The target is a bacterial YbjN domain-containing protein.

Target sequence: MSDMDLFDDISNPLDSVEEVLHGNEWVYDRPTDSEIIVQASSQRSHYRMTFLWQEEYGAMQFFCEMDEIIPKKRMDMAGRTLRKINERLWLGHFDLPAEARTPVFRYTCLFRGAQTSGIEHVEDIVEIAMAECERFHNVFALLATAPSLTDDIIDLVMTDHGGAA

Starting minibinder sequence: GPTLDLSPFDKDTEEGQKEAYREMQKYLRELAKLHPKYADLFNAIIEFAKFVEENGPSKEKVAFYGRLIKAAVDKYLN

Structure prediction before any mutation:
Amino acid sequence: MSDMDLFDDISNPLDSVEEVLHGNEWVYDRPTDSEIIVQASSQRSHYRMTFLWQEEYGAMQFFCEMDEIIPKKRMDMAGRTLRKINERLWLGHFDLPAEARTPVFRYTCLFRGAQTSGIEHVEDIVEIAMAECERFHNVFALLATAPSLTDDIIDLVMTDHGGAA
Amino acid sequence: GPTLDLSPFDKDTEEGQKEAYREMQKYLRELAKLHPKYADLFNAIIEFAKFVEENGPSKEKVAFYGRLIKAAVDKYLN
């Protein structure tokens, strides 16, 4: 006999996310029942990750914000660059919101009732997001800060020589 | 046509790294003269060195800049 509460509510996957984060000793905060914020660092950058539970849609959104702000004058070039970057991704996509102008890796999971993602799913999302952010770090840094930049230089930097620049 | 040879420069030293940058810039200027169709590209790569050299030279930055130049030559000059 199924539990009536289970049928009436979609199980919040953020409880499982928090368990994974805690077990792997990530630095995180859960300011609300529907939001977890993770701070992570690499040698070259700092990332602010967000897990957002959208109960109305049965969806968990994941965001990984990069530590760069794209100048307004570079937004059209950045849009063309994002198209090329996203062609190379097998999961998720980079977005560049017009107001914040901070590149963000996005991934959204849909859930079926009480079914939630296992530990592997959460760890995979975080690791893939960080890997893709590191993979394209130099490209976003160029867009943000290079004093002189063209689409051709971006294309050359993105050329696969067996490793990212 | 012109060639780029960085083997004479000791890229483990700051002096060798600076010499390598000067040689790469010279090479790009020669390419810009020989290939007017791509001069804007080669001049942009020259100006891009300011970003590459930010916070001083390094062996890794020299290698990156060299790969960028090689990619440009391979893609546009065959």
């Amino acid at each position: 006999m199924s539990d009536m509460d289970l049928f009436d509510d979609i199980s919040n996957p953020l409880d499982s996310v928090e368990e994974v984060l805690h077990g792997n000793e990530w630095v995180y905060d859960r300011p609300t029942d529907s939001e977890i914020i993770v701070q992570a660092s690499s040698q070259r950058s700092h990332y602010r990750m967000t897990f957002l539970w959208q109960e109305e849609y049965g969806a968990m959104q994941f965001f990984c914000e990069m530590d760069e702000i794209i100048p307004k004058k570079r937004m059209d070039m950045a849009g063309r660059t994002l198209r090329k970057i996203n062609e190379r991704l097998w999961l998720g996509h980079f977005d560049l919101p017009a107001e914040a102008r901070t590149p963000v890796f996005r991934y959204t999971c849909l859930f079926r009732g009480a079914q939630t993602s296992g530990i592997e799913h959460v760890e995979d999302i975080v690791e893939i997001a960080m890997a893709e952010c590191e993979r394209f770090h130099n490209v976003f840094a160029l867009l943000a800060t290079a004093p002189s930049l063209t689409d051709d230089i971006i294309d050359l930097v993105m050329t696969d020589h067996g490793g990212a620049a | 046509g012109p060639t780029l040879d960085l083997s004479p420069f000791d890229k483990d030293t700051e002096e060798g790294q600076k010499e390598a940058y000067r040689e790469m810039q010279k090479y790009l200027r020669e390419l810009a003269k020989l290939h007017p169709k791509y001069a804007d590209l080669f001049n942009a790569i020259i100006e891009f060195a300011k970003f590459v050299e930010e916070n001083g030279p390094s062996k890794e930055k020299v290698a990156f800049y060299g790969r960028l130049i090689k990619a440009a030559v391979d893609k546009y000059l065959n």

The structures here are computed rather than measured, so every effect on binding is a prediction.

How does Leu41→Asn/Tyr76→Lys compare with the starting design, our current lead, in predicted affinity? The binder's Leu41, in helix 2, grazes the target's Asp152 and Leu156, while its Tyr76, in helix 3, hydrogen-bonds to Asp152. (Throughout, residues numbered up to 78 are the binder's, and higher ones are the target's.) The variant falls short and has no reliable placement on the target. Lysine could in principle pair with aspartate, but it may be a poor substitute for a rigid tyrosine.

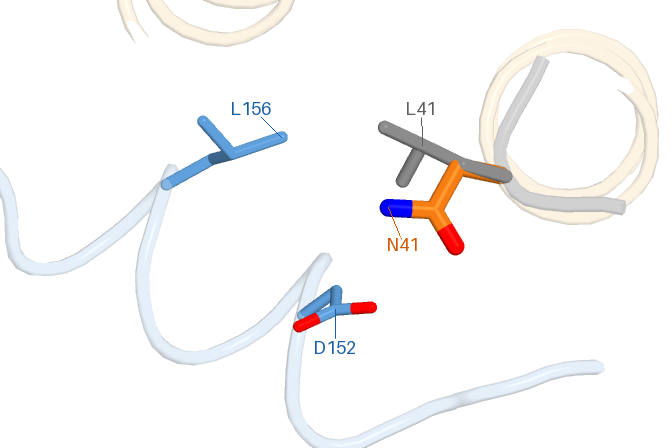
Leu41→Asn, overlaid on the lead's pose near Asp152 and Leu156, with the old side chain gray, the new one orange and target residues blue. In every panel, a dashed line is a polar contact in that particular model; the discussion ignores those that don't recur across predictions.

Does Leu41→Ile/Phe48→Lys/Lys75→Pro tend to improve or spoil modelled binding? Besides changing Leu41, it replaces Phe48 of helix 2, which rests against Leu142 and Ile153, and Lys75 of helix 3, which skims Asp155 and Leu156. It spoils binding badly, leaving the docking uncertain. A charge beside hydrophobic residues and a proline within a helix are both plausible causes.

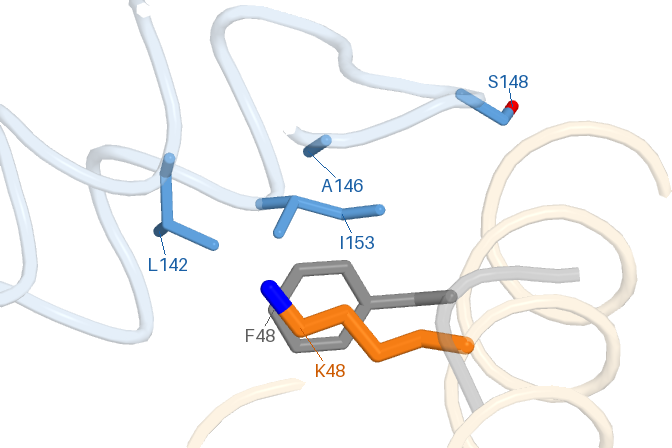
Phe48→Lys, overlaid on the lead's pose beside Leu142, Ala146, Ser148 and Ile153.

Does Lys26→Ala/Phe42→Leu/Phe48→Ile lose affinity? Lys26 in helix 1 and Phe42 in helix 2 have no lasting target contact, so only Phe48 sits at the interface. No, predicted affinity is about the same, and the current lead stays. Ile48 keeps Ile153 but gives up Leu142, while Phe64 gains contact with Asn138, Arg67 with Asp160 and Ala71 with Leu156. These gains may offset the loss, and the ring at 48 appears dispensable.

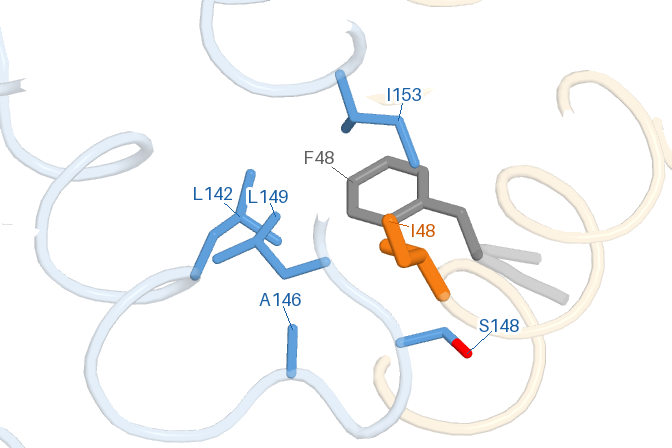
Phe48→Ile among Leu142, Ala146, Ser148, Leu149 and Ile153.

Does Ile45→Ala/Phe64→Leu/Ala72→Ile help or hurt? Ile45 in helix 2 lightly touches Ile153 and Leu156, and in helix 3, Phe64 meets Ala165 and Ala72 lies against Leu156. It hurts predicted binding severely, and no dependable complex emerges. Shrinking two hydrophobic residues while enlarging a third may leave both gaps and crowding.

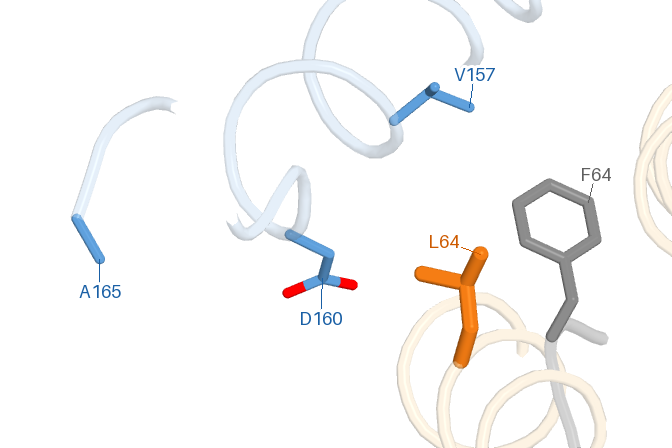
Phe64→Leu near Val157, Asp160 and Ala165.

Would Ala44→Thr/Phe51→Leu/Lys75→Asn loosen the binder's grip? In helix 2, Ala44 brushes Thr150 and Ile153, and Phe51 covers Leu142, Ala146 and Pro147. Lys75 lies at the edge of Leu156. Yes, the predicted grip is far looser and the placement unclear. Aromatic rings stack well on proline, so losing Phe51 is one likely contributor.

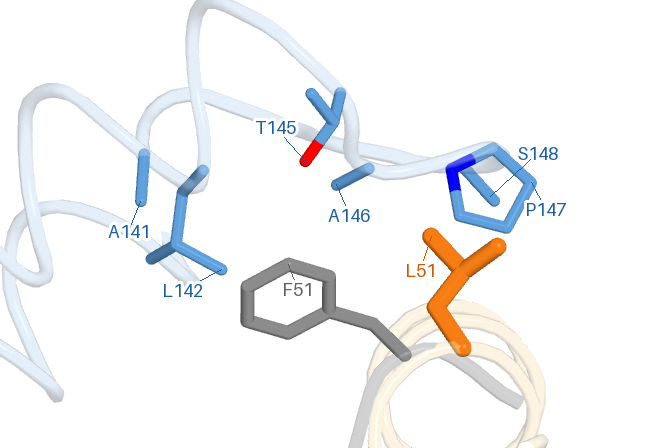
Phe51→Leu, overlaid on the lead's pose beside Leu142, Ala146 and Pro147.

How does Ile45→Val/Ala72→Phe measure up to the current lead? Both original residues lie near Leu156, with Ala72 making the firmer contact. Its predicted affinity falls far short, with no convincing docking. The trim at 45 is modest, so a likelier problem is a bulky ring where a methyl group already reaches the target.

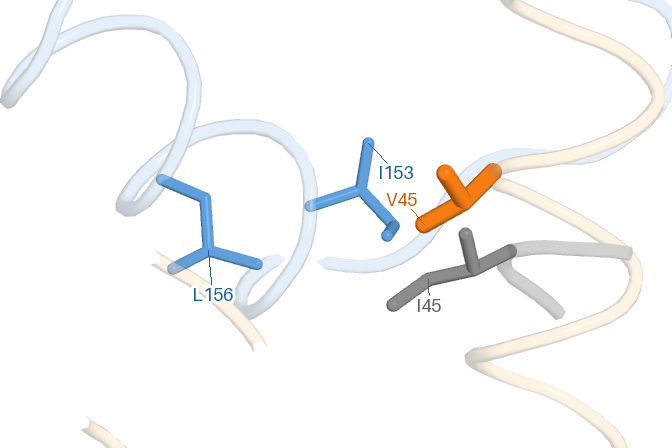
Ile45→Val near Ile153 and Leu156.

Is Phe48→Tyr/Lys50→Arg/Phe51→Pro likely to improve binding or spoil it? The two phenylalanines share Leu142, while Lys50, also in helix 2, has no regular target partner. Predicted binding is greatly weakened, and the binder finds no clear seat. Proline both removes the ring against Pro147 and lacks the backbone NH that a helix needs.

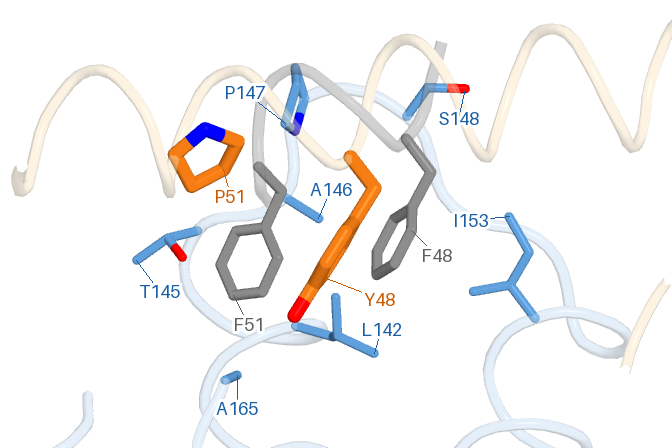
Phe51→Pro and Phe48→Tyr near Leu142, Ala146, Pro147 and Ile153.

Does Phe48→Asp/Phe64→Leu/Tyr76→Gln cost affinity? These aromatics contact Leu142 and Ile153, Ala165, and Asp152, respectively. Yes, much predicted affinity is lost, along with any trustworthy pose. Removing three rings strips away considerable surface, and a negative charge at 48 may suit this acidic stretch of target poorly.

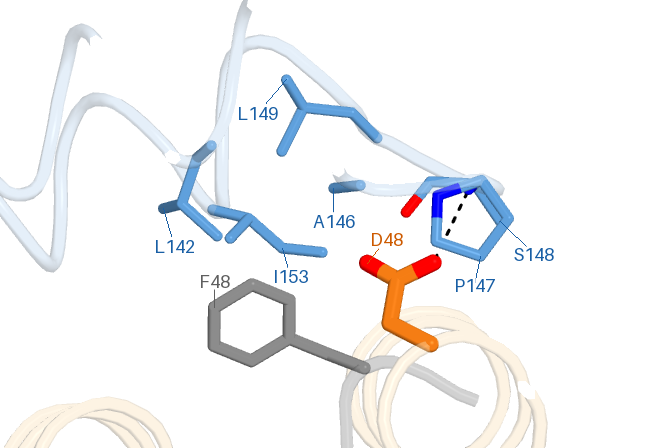
Phe48→Asp among Leu142, Pro147, Ser148 and Ile153.

Does Glu47→Asp/Ala71→Lys/Ala72→Leu help or hurt? Glu47 in helix 2 just reaches Ser148, Ala71 in helix 3 grazes Leu156 and His161, and Ala72 sits against Leu156. It hurts greatly in the prediction, leaving the complex unresolved. Added bulk at 72 is again a suspect, although the three effects cannot be separated.

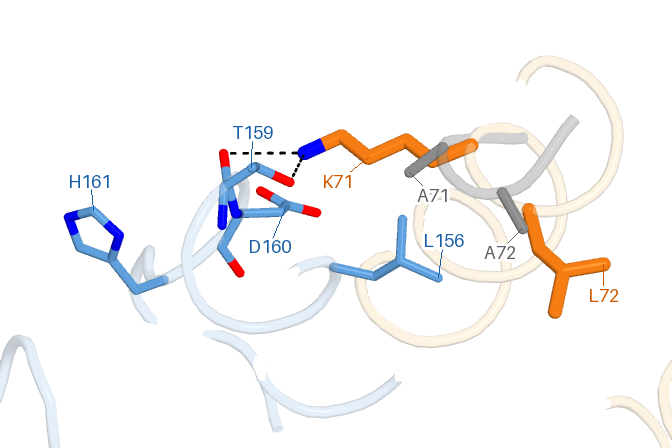
Ala71→Lys and Ala72→Leu near Leu156, Thr159, Asp160 and His161.

Would the binder lose its hold with Leu41→Lys/Lys50→Gln/Lys75→Tyr? Leu41 and Lys75 only skirt the area around Leu156, and Lys50 has no persistent contact. Yes, its predicted hold weakens sharply, and its position becomes doubtful. Such light original contacts do not explain so large a loss.

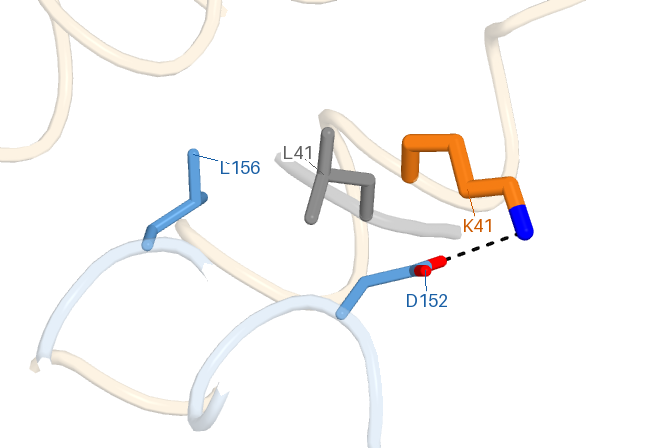
Leu41→Lys near Asp152 and Leu156.

How does Leu34→Glu/Ala44→Val/Ala71→Lys compare with the current lead? Leu34 in helix 1 makes no sustained target contact, while Ala44 and Ala71 glance off the surface near Ile153 and Leu156, respectively. It trails in predicted affinity and has no settled pose. Glutamate at 34 might disturb the binder's own packing, but the contacts give no clear answer.

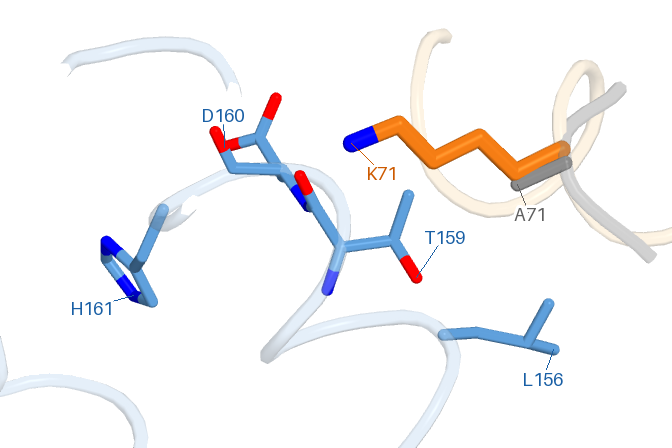
Ala71→Lys beside Leu156, Thr159, Asp160 and His161.

Does Leu41→Ala/Ala44→Val tend to strengthen or weaken binding? These residues sit a turn apart in helix 2, lightly touching Asp152 and Leu156, and Thr150 and Ile153, respectively. It weakens predicted binding, and the docking is unreliable. Shifting bulk along the helix seems not to suit this lead, with Phe48 a turn further on.

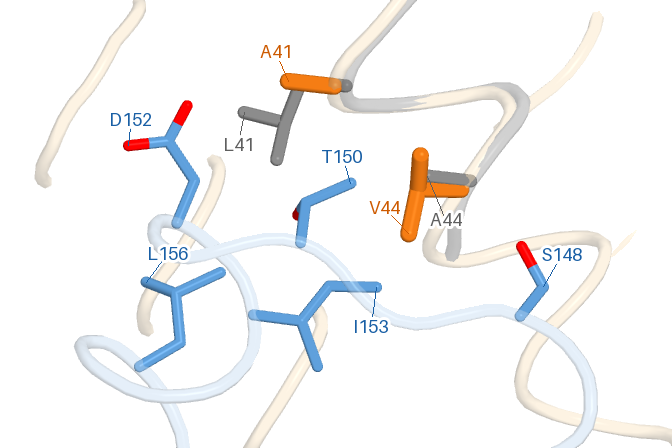
Ala44→Val and Leu41→Ala, overlaid on the lead's pose near Ser148, Asp152, Ile153 and Leu156.

Does Phe48→Leu/Ala72→Val give up affinity? Phe48 leans on Leu142 and Ile153, and Ala72 on Leu156. Yes, predicted affinity drops steeply, with no credible placement. Since the similar isoleucine was tolerated at 48, suspicion falls more on valine, which is larger than alanine and less comfortable in a helix.

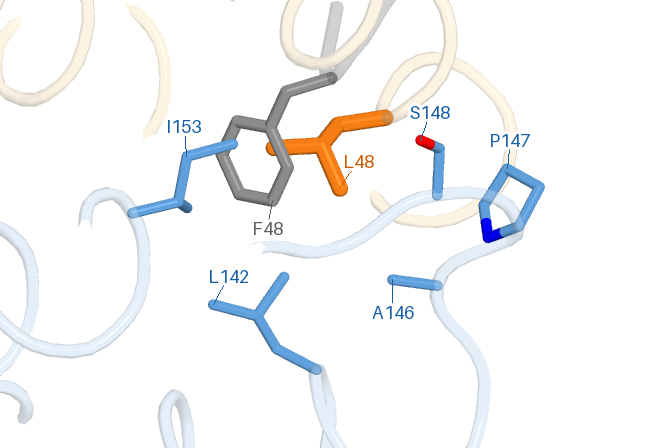
Phe48→Leu near Leu142, Pro147, Ser148 and Ile153.

Does Glu47→Asp/Leu68→Val/Ala72→Glu help or hurt? Glu47 skims Ser148, while Leu68 and Ala72, a turn apart in helix 3, both press against Leu156. It hurts predicted binding badly, and no firm arrangement appears. Shortening one hydrophobic partner of Leu156 and putting a charge on the other probably undermines that patch.

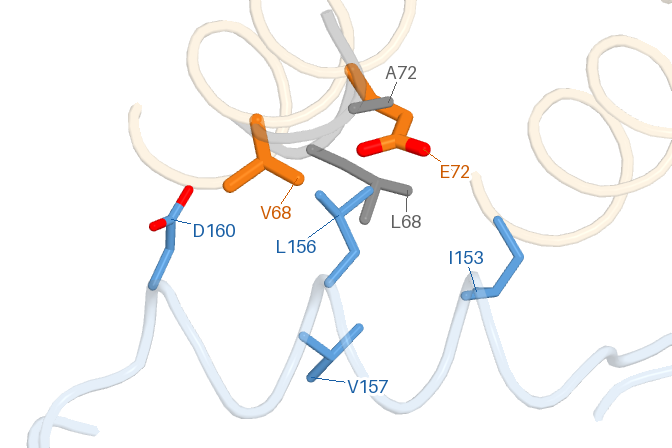
Leu68→Val and Ala72→Glu near Ile153, Leu156, Val157 and Asp160.

Would Ala44→Val/Phe48→Asn/Ala71→Lys slacken the grip? Ala44 brushes Thr150 and Ile153, Phe48 rests on Leu142 and Ile153, and Ala71 grazes Leu156 and His161. No, the predicted grip tightens greatly, and this becomes the current lead, with all three mutations carried forward.

The binder shifts its pose. Val44 nestles against Ser148 and Ile153, while Asn48 meets Pro147 and hydrogen-bonds to the Ser148 backbone. Lys71 lies along Leu156 and Asp160, hydrogen-bonds to the backbone of Leu156 and Val157, and forms a salt bridge with Asp160. Leu41 gains Ile153 and Glu47 gains Pro147 and Ser148, whereas Phe51 loses Leu142 and Ala146, and Ala72 eases off Leu156.

The chemistry makes sense: asparagine can satisfy a loop's exposed backbone, and lysine can cap the free carbonyls at a helix end. Yet Val44 and Lys71 already appeared together in a weaker variant, so the gain probably depends on the combination and the shifted pose.

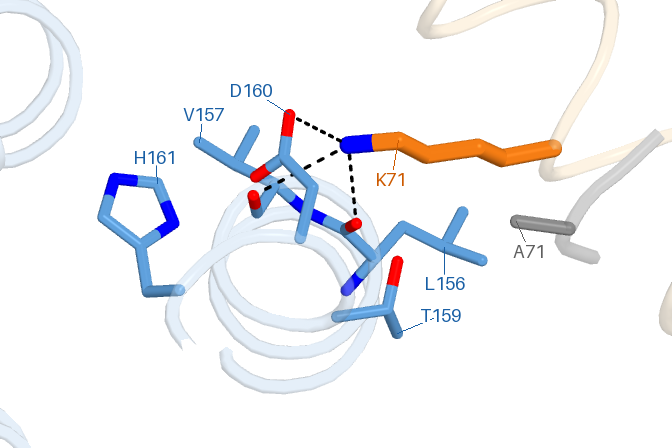
Ala71→Lys beside Leu156, Val157, Thr159, Asp160 and His161.

How does Phe51→Tyr/Ala72→Asn fare against this lead? Phe51 now rests on Pro147, and Ala72 only brushes Leu156. It falls far short in predicted affinity, with no well-defined complex. The added hydroxyl may fit poorly, or position 72 may still lack room for anything beyond alanine.

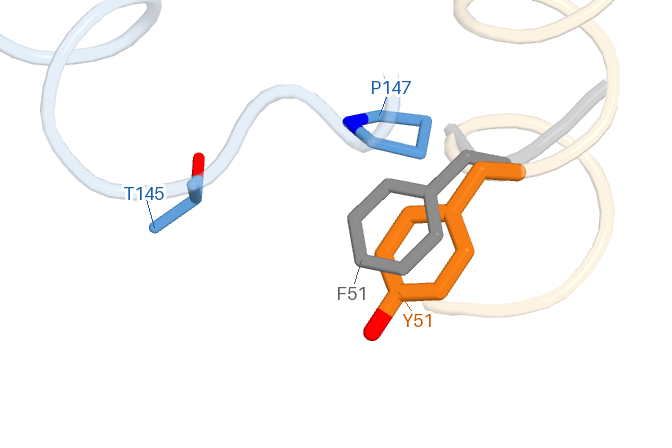
Phe51→Tyr, overlaid on the lead's pose near Thr145 and Pro147.

Does Tyr21→Leu/Leu41→Ala tend to improve or spoil binding? Tyr21 in helix 1 has no consistent target contact, and Leu41 now lies against Ile153. It improves predicted binding, and both mutations join the current lead. Leu21 still makes no lasting contact, Ala41 only grazes Ile153, Leu68 gains Val157, and Glu47 loses Pro147. The helices may settle more comfortably, though the contacts explain this only partly. Ala41 appeared in a weaker variant earlier, so its context seems to matter.

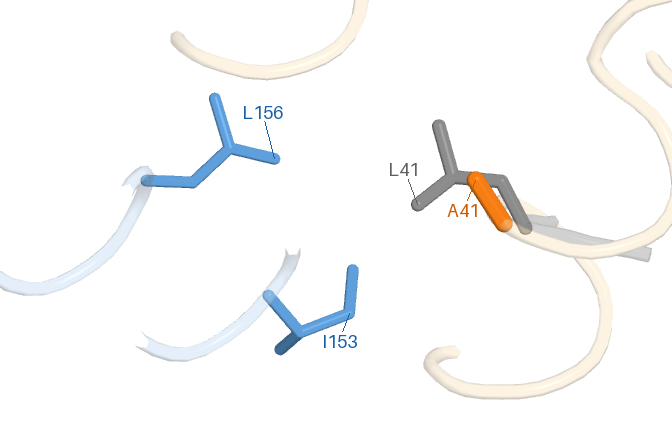
Leu41→Ala near Ile153 and Leu156.

Does Tyr65→Ser/Ala72→Lys lose affinity? Both sit in helix 3, with Tyr65 lightly touching Leu142 and Ala72 lightly touching Leu156. Yes, the predicted loss is large, and the docking becomes uncertain. Lysine may crowd position 72, and serine may leave a gap where the ring was.

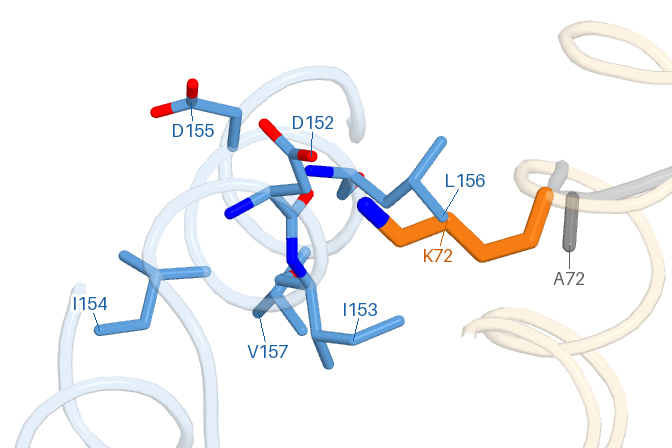
Ala72→Lys, overlaid on the lead's pose beside target residues Asp152 through Val157.

The best design overall carries Tyr21→Leu/Leu41→Ala/Ala44→Val/Phe48→Asn/Ala71→Lys. It is predicted to bind far better than the start, with a confidently modelled interface.

Final sequence: GPTLDLSPFDKDTEEGQKEALREMQKYLRELAKLHPKYADAFNVIIENAKFVEENGPSKEKVAFYGRLIKKAVDKYLN

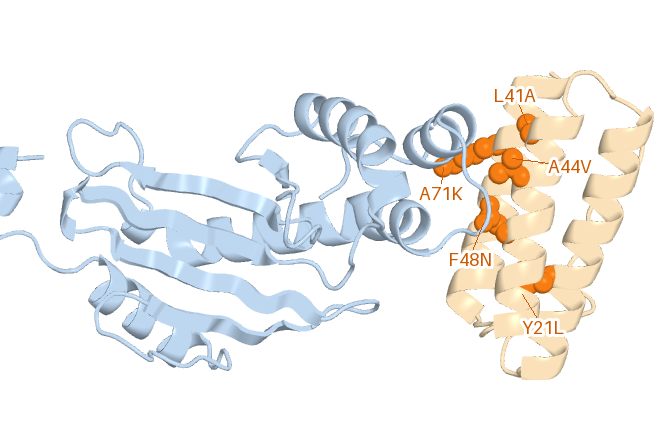
The whole final complex, with the target pale blue, the binder pale orange and side chains that differ from the start as orange spheres.

The predictions favor hydrophobic cover for the target's Ile153, Leu156 and Val157, flanked by polar anchors. In binder helix 2, Val44 and Ile45 cover Ile153. The target's Pro147–Ser148 loop takes a ring at Phe51, a neutral hydrogen-bonding side chain at Asn48, and a further hydrogen bond from Glu47. In helix 3, Phe64 spans Asn138, Leu142 and Val157, Leu68 covers Leu156 and Val157, and Lys75 and Tyr76 flank Leu156. A long, positive side chain at 71 reaches both Asp160 and the backbone at the end of the target's helix.

The predictions also favor keeping alanine at 72, since every larger replacement came in a much weaker variant. They argue against replacing Phe51, shrinking residues 45, 64 or 68, putting a charge at 48, or placing proline within these helices. Because mutations always came in groups, these preferences are inferences, and Ala41, Val44 and Lys71 in particular are favored only in the right company.